Designing a minibinder for a YbaB/EbfC family protein

The chemical problem at this site was how to cover a nonpolar surface while accommodating the polar groups around it. The target, a YbaB/EbfC DNA-binding family protein from Cellulomonadaceae, offered a mostly helical patch where proline, valine and leucine lay beside charged and amide side chains. Burying hydrocarbon is generally favorable, but a polar group taken out of water needs a new partner.

The target sequence: MPRWLSRLFDPESSRPAAAVADTVQEPDSPAAMSRHLRVLVGEINRSAGSLPPEGVVLARQITDLTGEVLRQSEVHAMNIHARVSLNAVIRDYLPTTLRTFVAATRADTSDAPARQLTEQLVALRDSVRETVAALRDDDVRALEAQGMFLSTKFGGLDL

The starting binder, 64 residues long: MKSIMDILAELYDAIKDDPELMEAFSKVFDEALEKSKGKEEPDFEEAYKASKKAIKEIEKRRKK

Co-folded model of the target and the binder:
């Protein structure tokens, strides 16, 4: 279990506001998302030997895109739909996609898991690109459409 | 303008249907990441340069 997950559910997060960083309890704030993204990037980098090279590249494209948006929004408030979608990508969809691949390779030695990983990462990257574009255009309908697409494709259980 | 990850993705797209080039790319990419062990981030720029060199050597050997 990554340590950043434990911090999100830590009872100490209810301490007074004078406890600075621990008073930021909104997991989809830009600051919280940036901290989580940094941890996720490190995990991807360390797991590179367990992933196909193209999987590493695609996963890092997704984190690069998200990081650029977060750096820009430290100056301006990010649209709530974009925050929810990108937060779900970095906390759920991308990590789950990677973990599902690793698990699948234990049961299937063919190239099918790698092909499925690539397909899912391409879909995820393309959706993040559309979300970034819609955010720059302040296109709320496009942001909602991408949130729906992501939820539909990645939000279900793949047990 | 383009990130190193975008450049690597373009390289992958160019070679993904060529098994020999993919094998070379995978080997060199993994070697570059292994040499970066202990660093906070893998040297993806070096991985790109080494991959491009290995691919170019194979294409030169093919005389096209």
């Amino acid at each position: 279990m990554p340590r950043w997950l434990s911090r999100l559910f830590d009872p100490e997060s209810s301490r007074p506001a004078a406890a600075v960083a621990d008073t930021v309890q909104e997991p989809d704030s830009p600051a919280a998302m940036s901290r989580h993204l940094r941890v996720l990037v490190g995990e991807i980098n360390r797991s590179a030997g367990s992933l196909p090279p193209e999987g590493v590249v695609l996963a890092r494209q997704i984190t690069d895109l998200t990081g650029e948006v977060l750096r820009q929004s430290e100056v301006h408030a990010m649209n709530i739909h974009a925050r929810v979608s990108l937060n779900a990508v970095i906390r759920d969809y991308l990590p789950t996609t990677l973990r599902t691949f690793v698990a699948a390779t234990r049961a299937d030695t063919s190239d099918a898991p790698a092909r499925q990983l690539t397909e899912q990462l391409v879909a995820l990257r393309d959706s993040v690109r559309e979300t970034v574009a819609a955010l720059r255009d302040d296109d709320v309908r496009a942001l909602e459409a991408q949130g729906m697409f992501l939820s539909t494709k990645f939000g279900g259980l793949d047990l | 303008m383009k990130s190193i990850m975008d450049i690597l993705a373009e390289l992958y797209d160019a070679i993904k249907d060529d098994p020999e080039l993919m094998e070379a790319f995978s080997k060199v990419f993994d070697e570059a990441l292994e040499k970066s062990k202990g660093k906070e981030e893998p040297d993806f720029e070096e991985a790109y340069k080494a991959s491009k060199k290995a691919i170019k050597e194979i294409e030169k050997r093919r005389k096209k």

All structures and binding outcomes here were computed rather than measured, so they may be mistaken.

At the start, the binder's first helix laid M5, D6, L8 and Y12 along target residues E54, V57, R60 and Q61. Its second helix brought F25, F29 and L33 against the target's A48, P53, V56 and V57. Binder residues E41 and P42, in a loop, and F44, in the third helix, completed the interface. A script chose mutations in the binder, each time starting from the best design so far, against which the candidate was then compared.

1. With F29Y+E41P, the binder's predicted affinity for the target fell sharply. F29 had rested on the target's P53, V56 and V57, and tyrosine lost V56. In the loop, proline gave up a salt bridge to target R60 and only grazed target N45. The binder also shifted, and its F44 left R60. Either mutation could have been responsible.

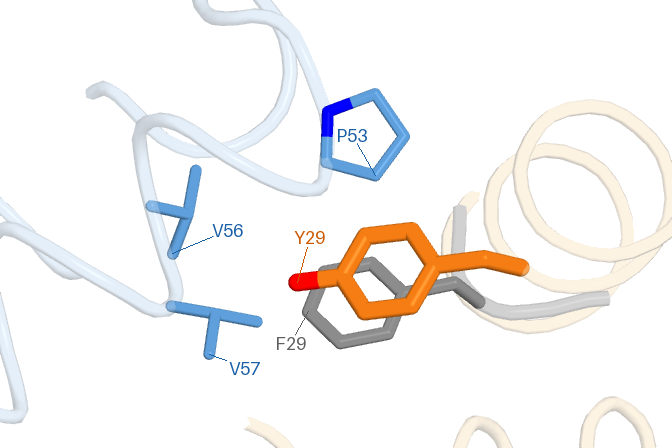
F29Y beside target P53, V56 and V57, with the old side chain in gray, the new one in orange and the target's residues in blue. Dashes in these pictures mark polar contacts in a single prediction; the description keeps to bonds found in a majority of the models.

2. The modelled result for L33E+E41M was severely impaired binding. A charge replaced the leucine that had lain against target A48, and methionine could not keep the salt bridge to target R60. The candidate could not be placed reliably, so its new contacts were unknown.

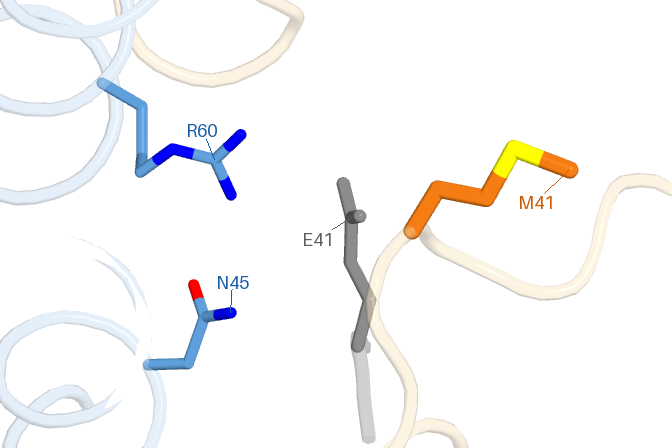
E41M, overlaid on the earlier design's pose, near target N45 and R60.

3. Predicted affinity for F29Y alone went far down. Of the ring's three target partners, only P53 remained, and binder F44 again lost target R60. One added hydroxyl was therefore enough to do serious harm, probably because this nonpolar surface offered it no hydrogen bond in exchange for the water it would have to shed.

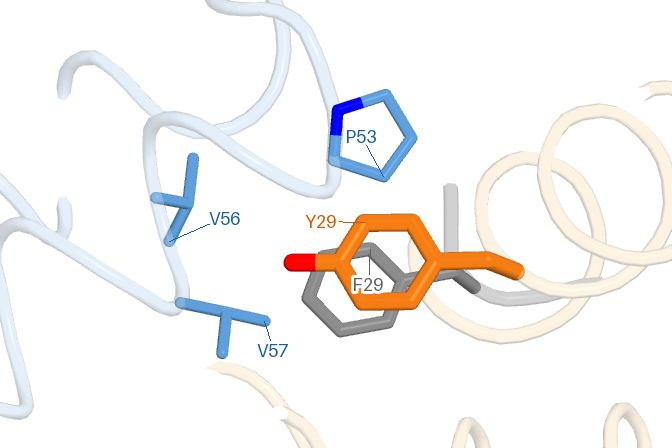
F29Y with target P53, V56 and V57.

4. With D6K+L8Q, expected affinity dropped steeply. In the first helix, D6 had hydrogen-bonded to target Q61, and L8 had leaned on target V57. The pair reversed one charge and made a nonpolar contact polar. No dependable arrangement of the complex emerged, and the two effects could not be separated.

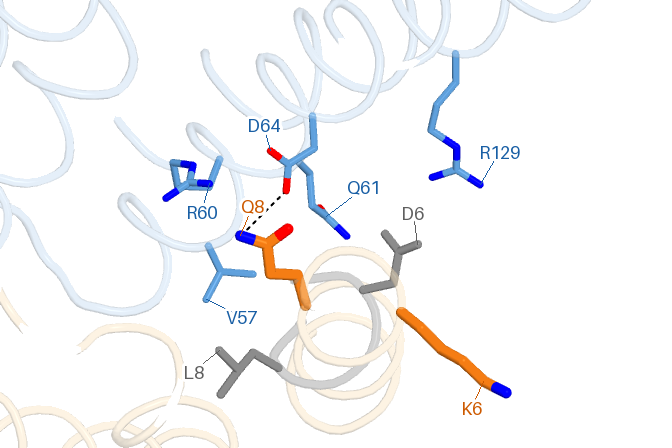
L8Q and D6K near target V57, R60, Q61, D64 and R129.

5. For D30H, the calculation gave improved binding. The aspartate, in the second helix, had scarcely reached target P53. Histidine settled against the target's G49 and P53 and hydrogen-bonded to the backbone of its L51. Binder S26 also gained contact with P53, although binder F44 lost target R60. The benefit may have come from the new contacts, or from removing a carboxylate near nonpolar groups and backbone carbonyls. D30H was carried forward.

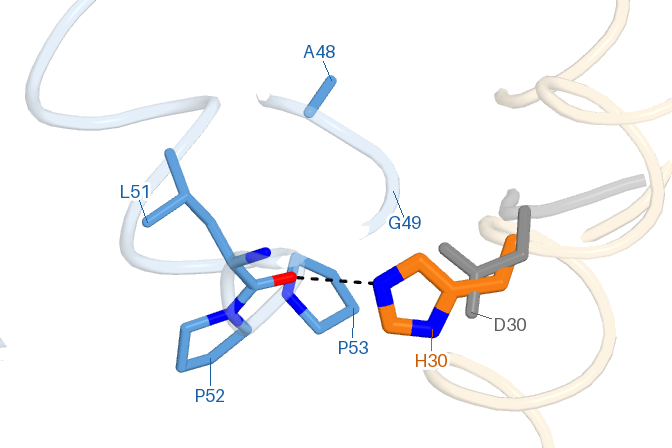
D30H beside target A48, G49, L51, P52 and P53.

6. Predicted affinity for the D13L candidate stayed about the same. Neither side chain at this first-helix position made lasting contact with the target, which probably explained the indifference. Binder L33 lost its contact with target A48 at no evident cost. The mutation was not kept.

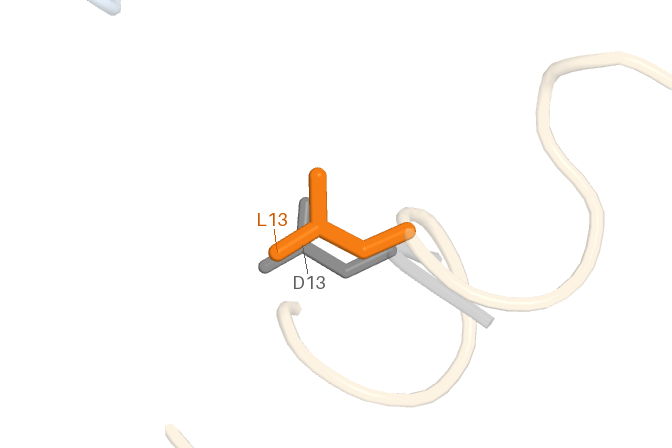
D13L, with no target residue near enough to be drawn.

7. With A9S+F29Y, computed affinity fell a long way. A9, in the first helix, had only brushed the target's V57 and Q61, whereas serine hydrogen-bonded to its Q61 and R125. Tyrosine, however, kept target P53 and lost both valines. Since F29Y had already been damaging alone, it was the likelier cause, and the new hydrogen bonds did not rescue it.

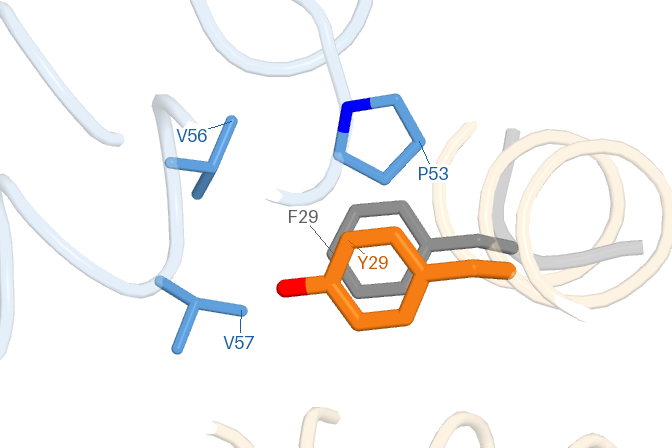
F29Y and the target's P53, V56 and V57.

8. The prediction for F25E was weaker binding. This second-helix phenylalanine had covered target P53, while glutamate found no steady partner. Binder Y12 picked up the target's P53 and V57, but binder H30 lost target G49. Aromatic rings stack well against proline, and a carboxylate was presumably a poor substitute.

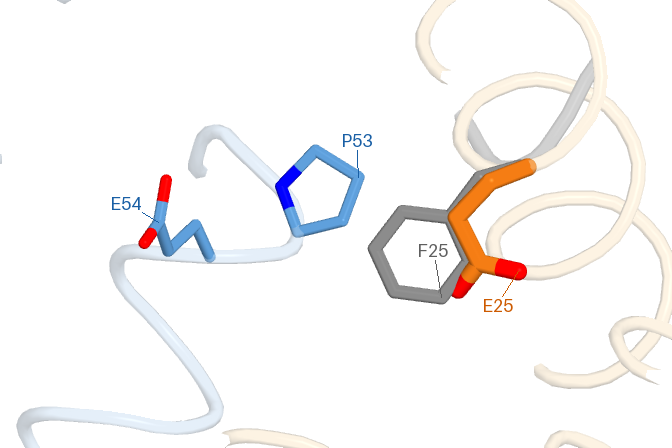
F25E near target P53 and E54.

9. Predicted affinity for L8Q by itself plunged. Leucine had sat against target V57, and with glutamine the binder had no well-defined position. A polar amide apparently could not replace hydrocarbon here. This mutation could thus have accounted for the loss in candidate 4, leaving the effect of D6K unknown.

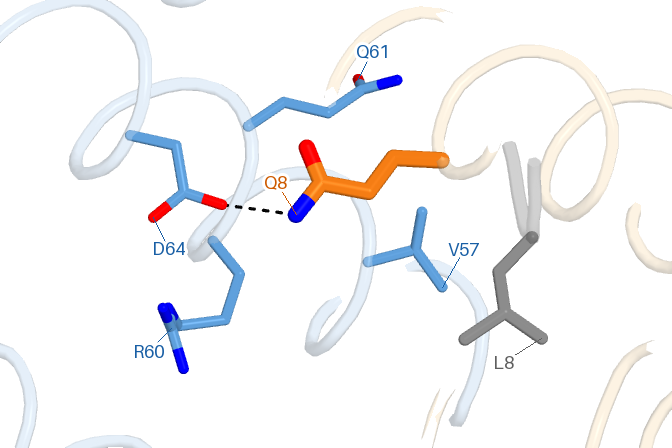
L8Q with target V57, R60, Q61 and D64.

10. With Y48F, modelled affinity stayed roughly where it was. This third-helix position had no persistent target contact with either ring, so the hydroxyl seemed to matter little, in contrast to the one added at binder position 29. The mutation was set aside.

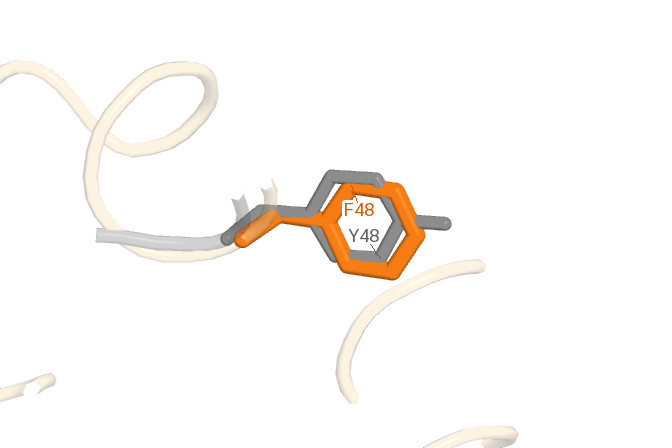
Y48F, with no target residue within drawing distance.

11. The computed outcome for M5I+M22R was impaired binding. M5 had lain along the target's R60 and Q61, and isoleucine kept both while adding target V57. In the second helix, arginine lost the faint contact that M22 had made with target E54. These contacts did not readily explain the decline, and neither mutation was tried alone.

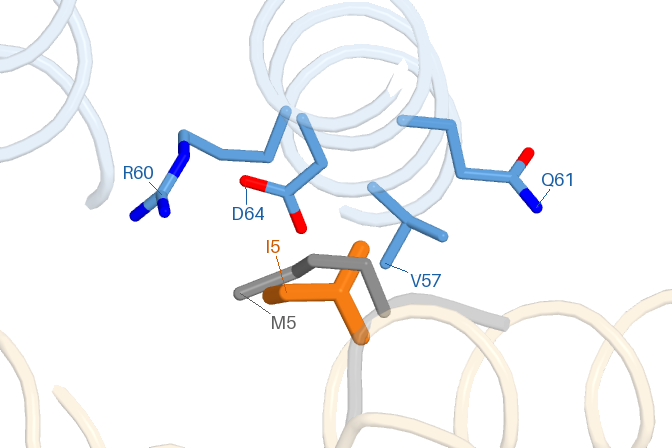
M5I beside target V57, R60, Q61 and D64.

12. Predicted affinity for M5S+F44L went down sharply. Both mutations shrank interface side chains, the methionine against the target's R60 and Q61 and the phenylalanine against its V56. Lost nonpolar surface was a plausible cause, but the candidate's placement was too uncertain to show new contacts.

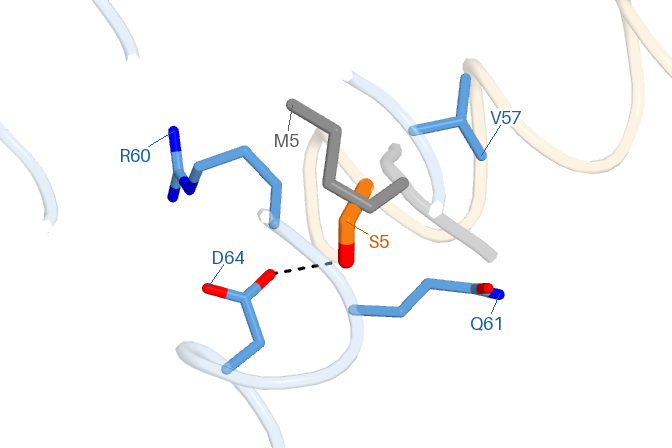
M5S near target V57, R60, Q61 and D64.

13. With M5S alone, expected affinity also fell heavily. Yet serine still touched the target's R60 and Q61 and added a hydrogen bond to its D64, while binder F44 regained R60. The contacts alone would have misled us. Methionine probably buried much more surface along those long target side chains than one hydrogen bond could repay.

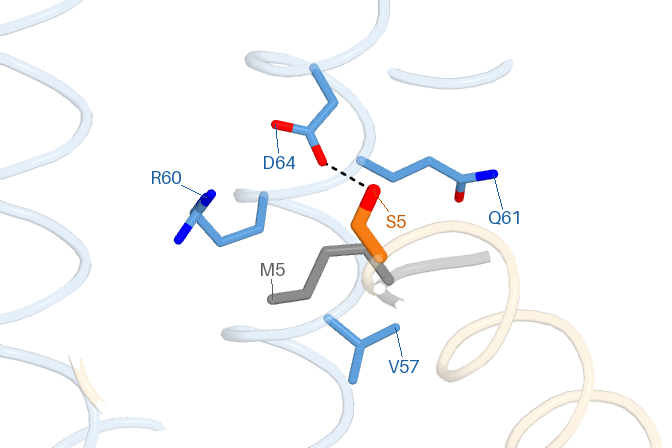
M5S and the target's V57, R60, Q61 and D64.

14. For M5E+L8I, the calculation returned greatly weakened binding. Glutamate might have seemed a natural partner for target R60, and isoleucine a mild change beside target V57, but no trustworthy complex was found. Charge at binder position 5, altered branching at position 8, or both may have spoiled the fit.

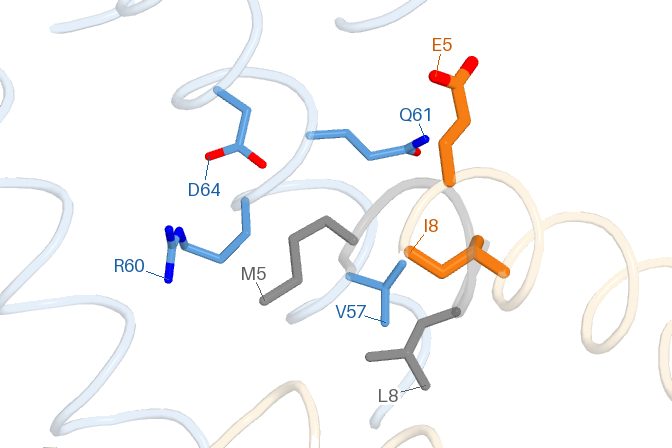
M5E+L8I, overlaid on the earlier design's pose, with target V57, R60, Q61 and D64.

15. Predicted affinity for A9L+H30R was essentially unchanged. Leucine reached further than alanine, onto the target's V57 and L58. Arginine lost histidine's backbone hydrogen bond and merely skimmed the target's A48, G49 and L51. Among other adjustments, binder D6 gained a salt bridge to target R129. Gains and losses may have cancelled, or both may have been small. The best design so far still carried only D30H.

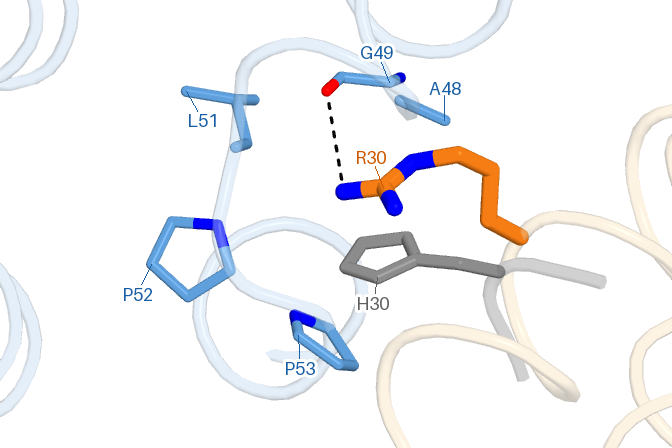
H30R beside target A48, G49, L51, P52 and P53.

16. With F29Q, computed affinity dropped drastically. Like tyrosine, glutamine held on to target P53 but lost target V56 and V57. Neighboring binder H30 also lost its contacts with the target's G49, L51 and P53. Both replacements of F29 had introduced a polar group, which suggested that the site preferred a wholly nonpolar ring.

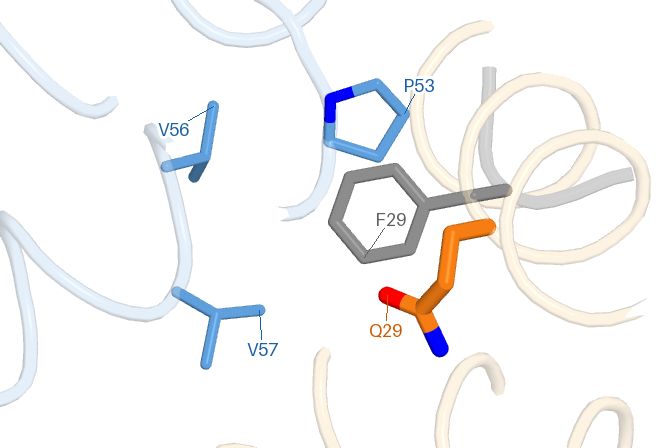
F29Q with target P53, V56 and V57.

17. The modelled result for L33S was much poorer binding. Leucine had rested on target A48, whereas serine hardly reached it or the adjacent G49. Binder S26 lost target P53, and binder H30 lost target G49 and its backbone hydrogen bond. The A48 contact had vanished harmlessly in candidate 6, so leucine's larger role may have been to support this stretch of the second helix.

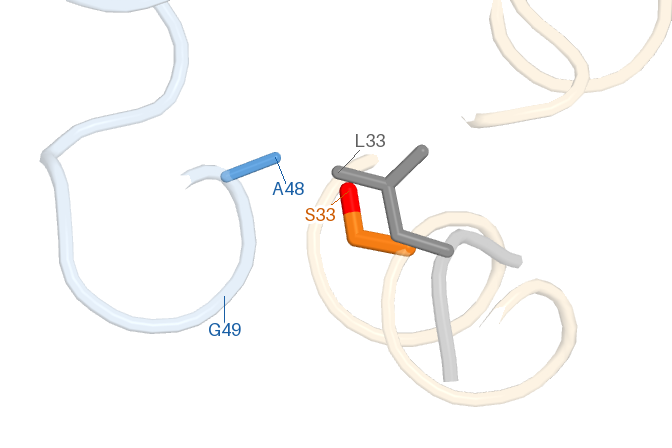
L33S near target A48 and G49.

18. Predicted affinity for A9M+M22Y went up. Methionine extended onto the target's V57 and L58, where alanine had offered little. Tyrosine turned a glancing contact with target E54 into close packing and a hydrogen bond. Elsewhere, binder M5 gained target V57, binder F44 regained target R60, and binder H30 traded target G49 for a hydrogen bond to the backbone of target A48, which binder L33 no longer touched. Either mutation could have supplied the benefit, and both were carried forward.

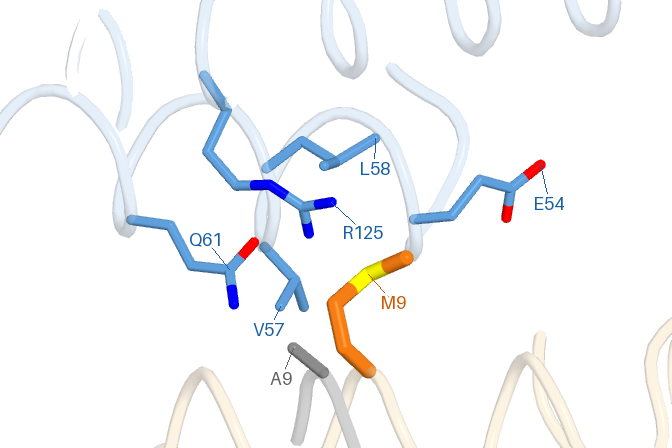
A9M among target E54, V57, L58, Q61 and R125.

19. With H30R+F44Y, expected affinity held about level. Arginine kept target P53 but lost both backbone hydrogen bonds. Tyrosine kept target V56 and exchanged contact with target R60 for a hydrogen bond to target N45. Binder M5 gained target Q61, while binder F29 lost V56. This hydroxyl may have been tolerated because it found a partner, though its effect was not isolated. Neither mutation was kept.

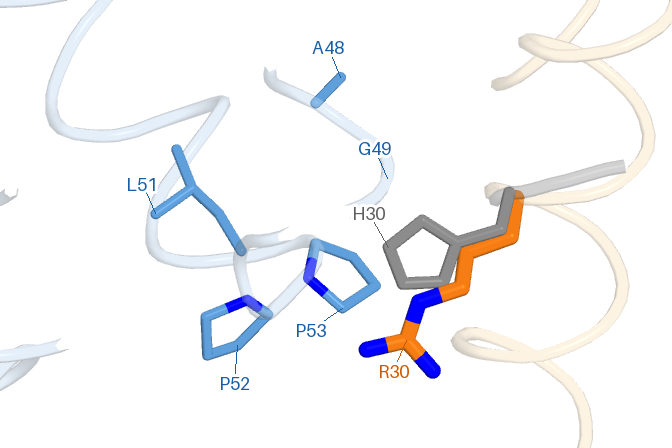
H30R with target A48, G49, L51, P52 and P53.

The best design overall was candidate 18, carrying A9M+M22Y+D30H. It was predicted to bind far better than the starting design, and its interface was modelled with confidence.

Its sequence: MKSIMDILMELYDAIKDDPELYEAFSKVFHEALEKSKGKEEPDFEEAYKASKKAIKEIEKRRKK

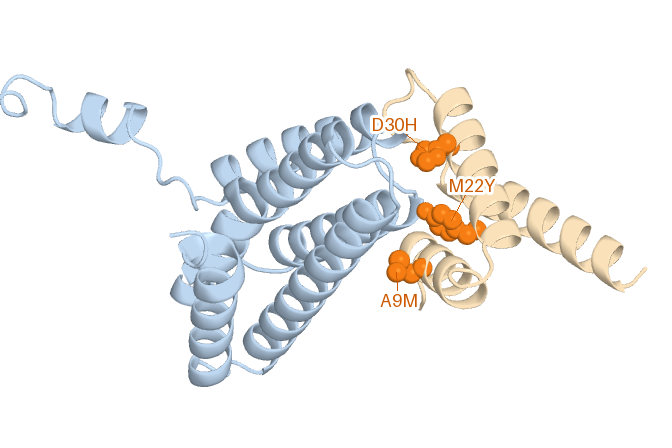
The whole final complex, with the target in pale blue, the binder in pale orange and the side chains changed by A9M+M22Y+D30H as orange spheres.

So what did this target want from a binder? Above all, the predictions favored nonpolar cover for its P53, V56 and V57 and the stem of its R60. On the binder, that meant phenylalanines at 25 and 29, leucine at 8 and methionine at 5, with leucine at 33 in apparent support. At binder position 30 they preferred histidine to aspartate, although arginine was tolerated in two paired changes, so histidine's backbone hydrogen bonds may not have been essential. They also favored, as a pair, methionine at 9 reaching target L58 and tyrosine at 22 meeting target E54.

Around that core, the best design kept aromatic Y12 and F44, along with acidic D6 and E41 opposite the target's R129 and R60, though none of those four binder residues was tested alone. Mutations away from the interface, at binder positions 13 and 48, made little difference. What the predictions warned against was making the binder's core side chains polar, or small and polar, even when the replacement offered a new hydrogen bond.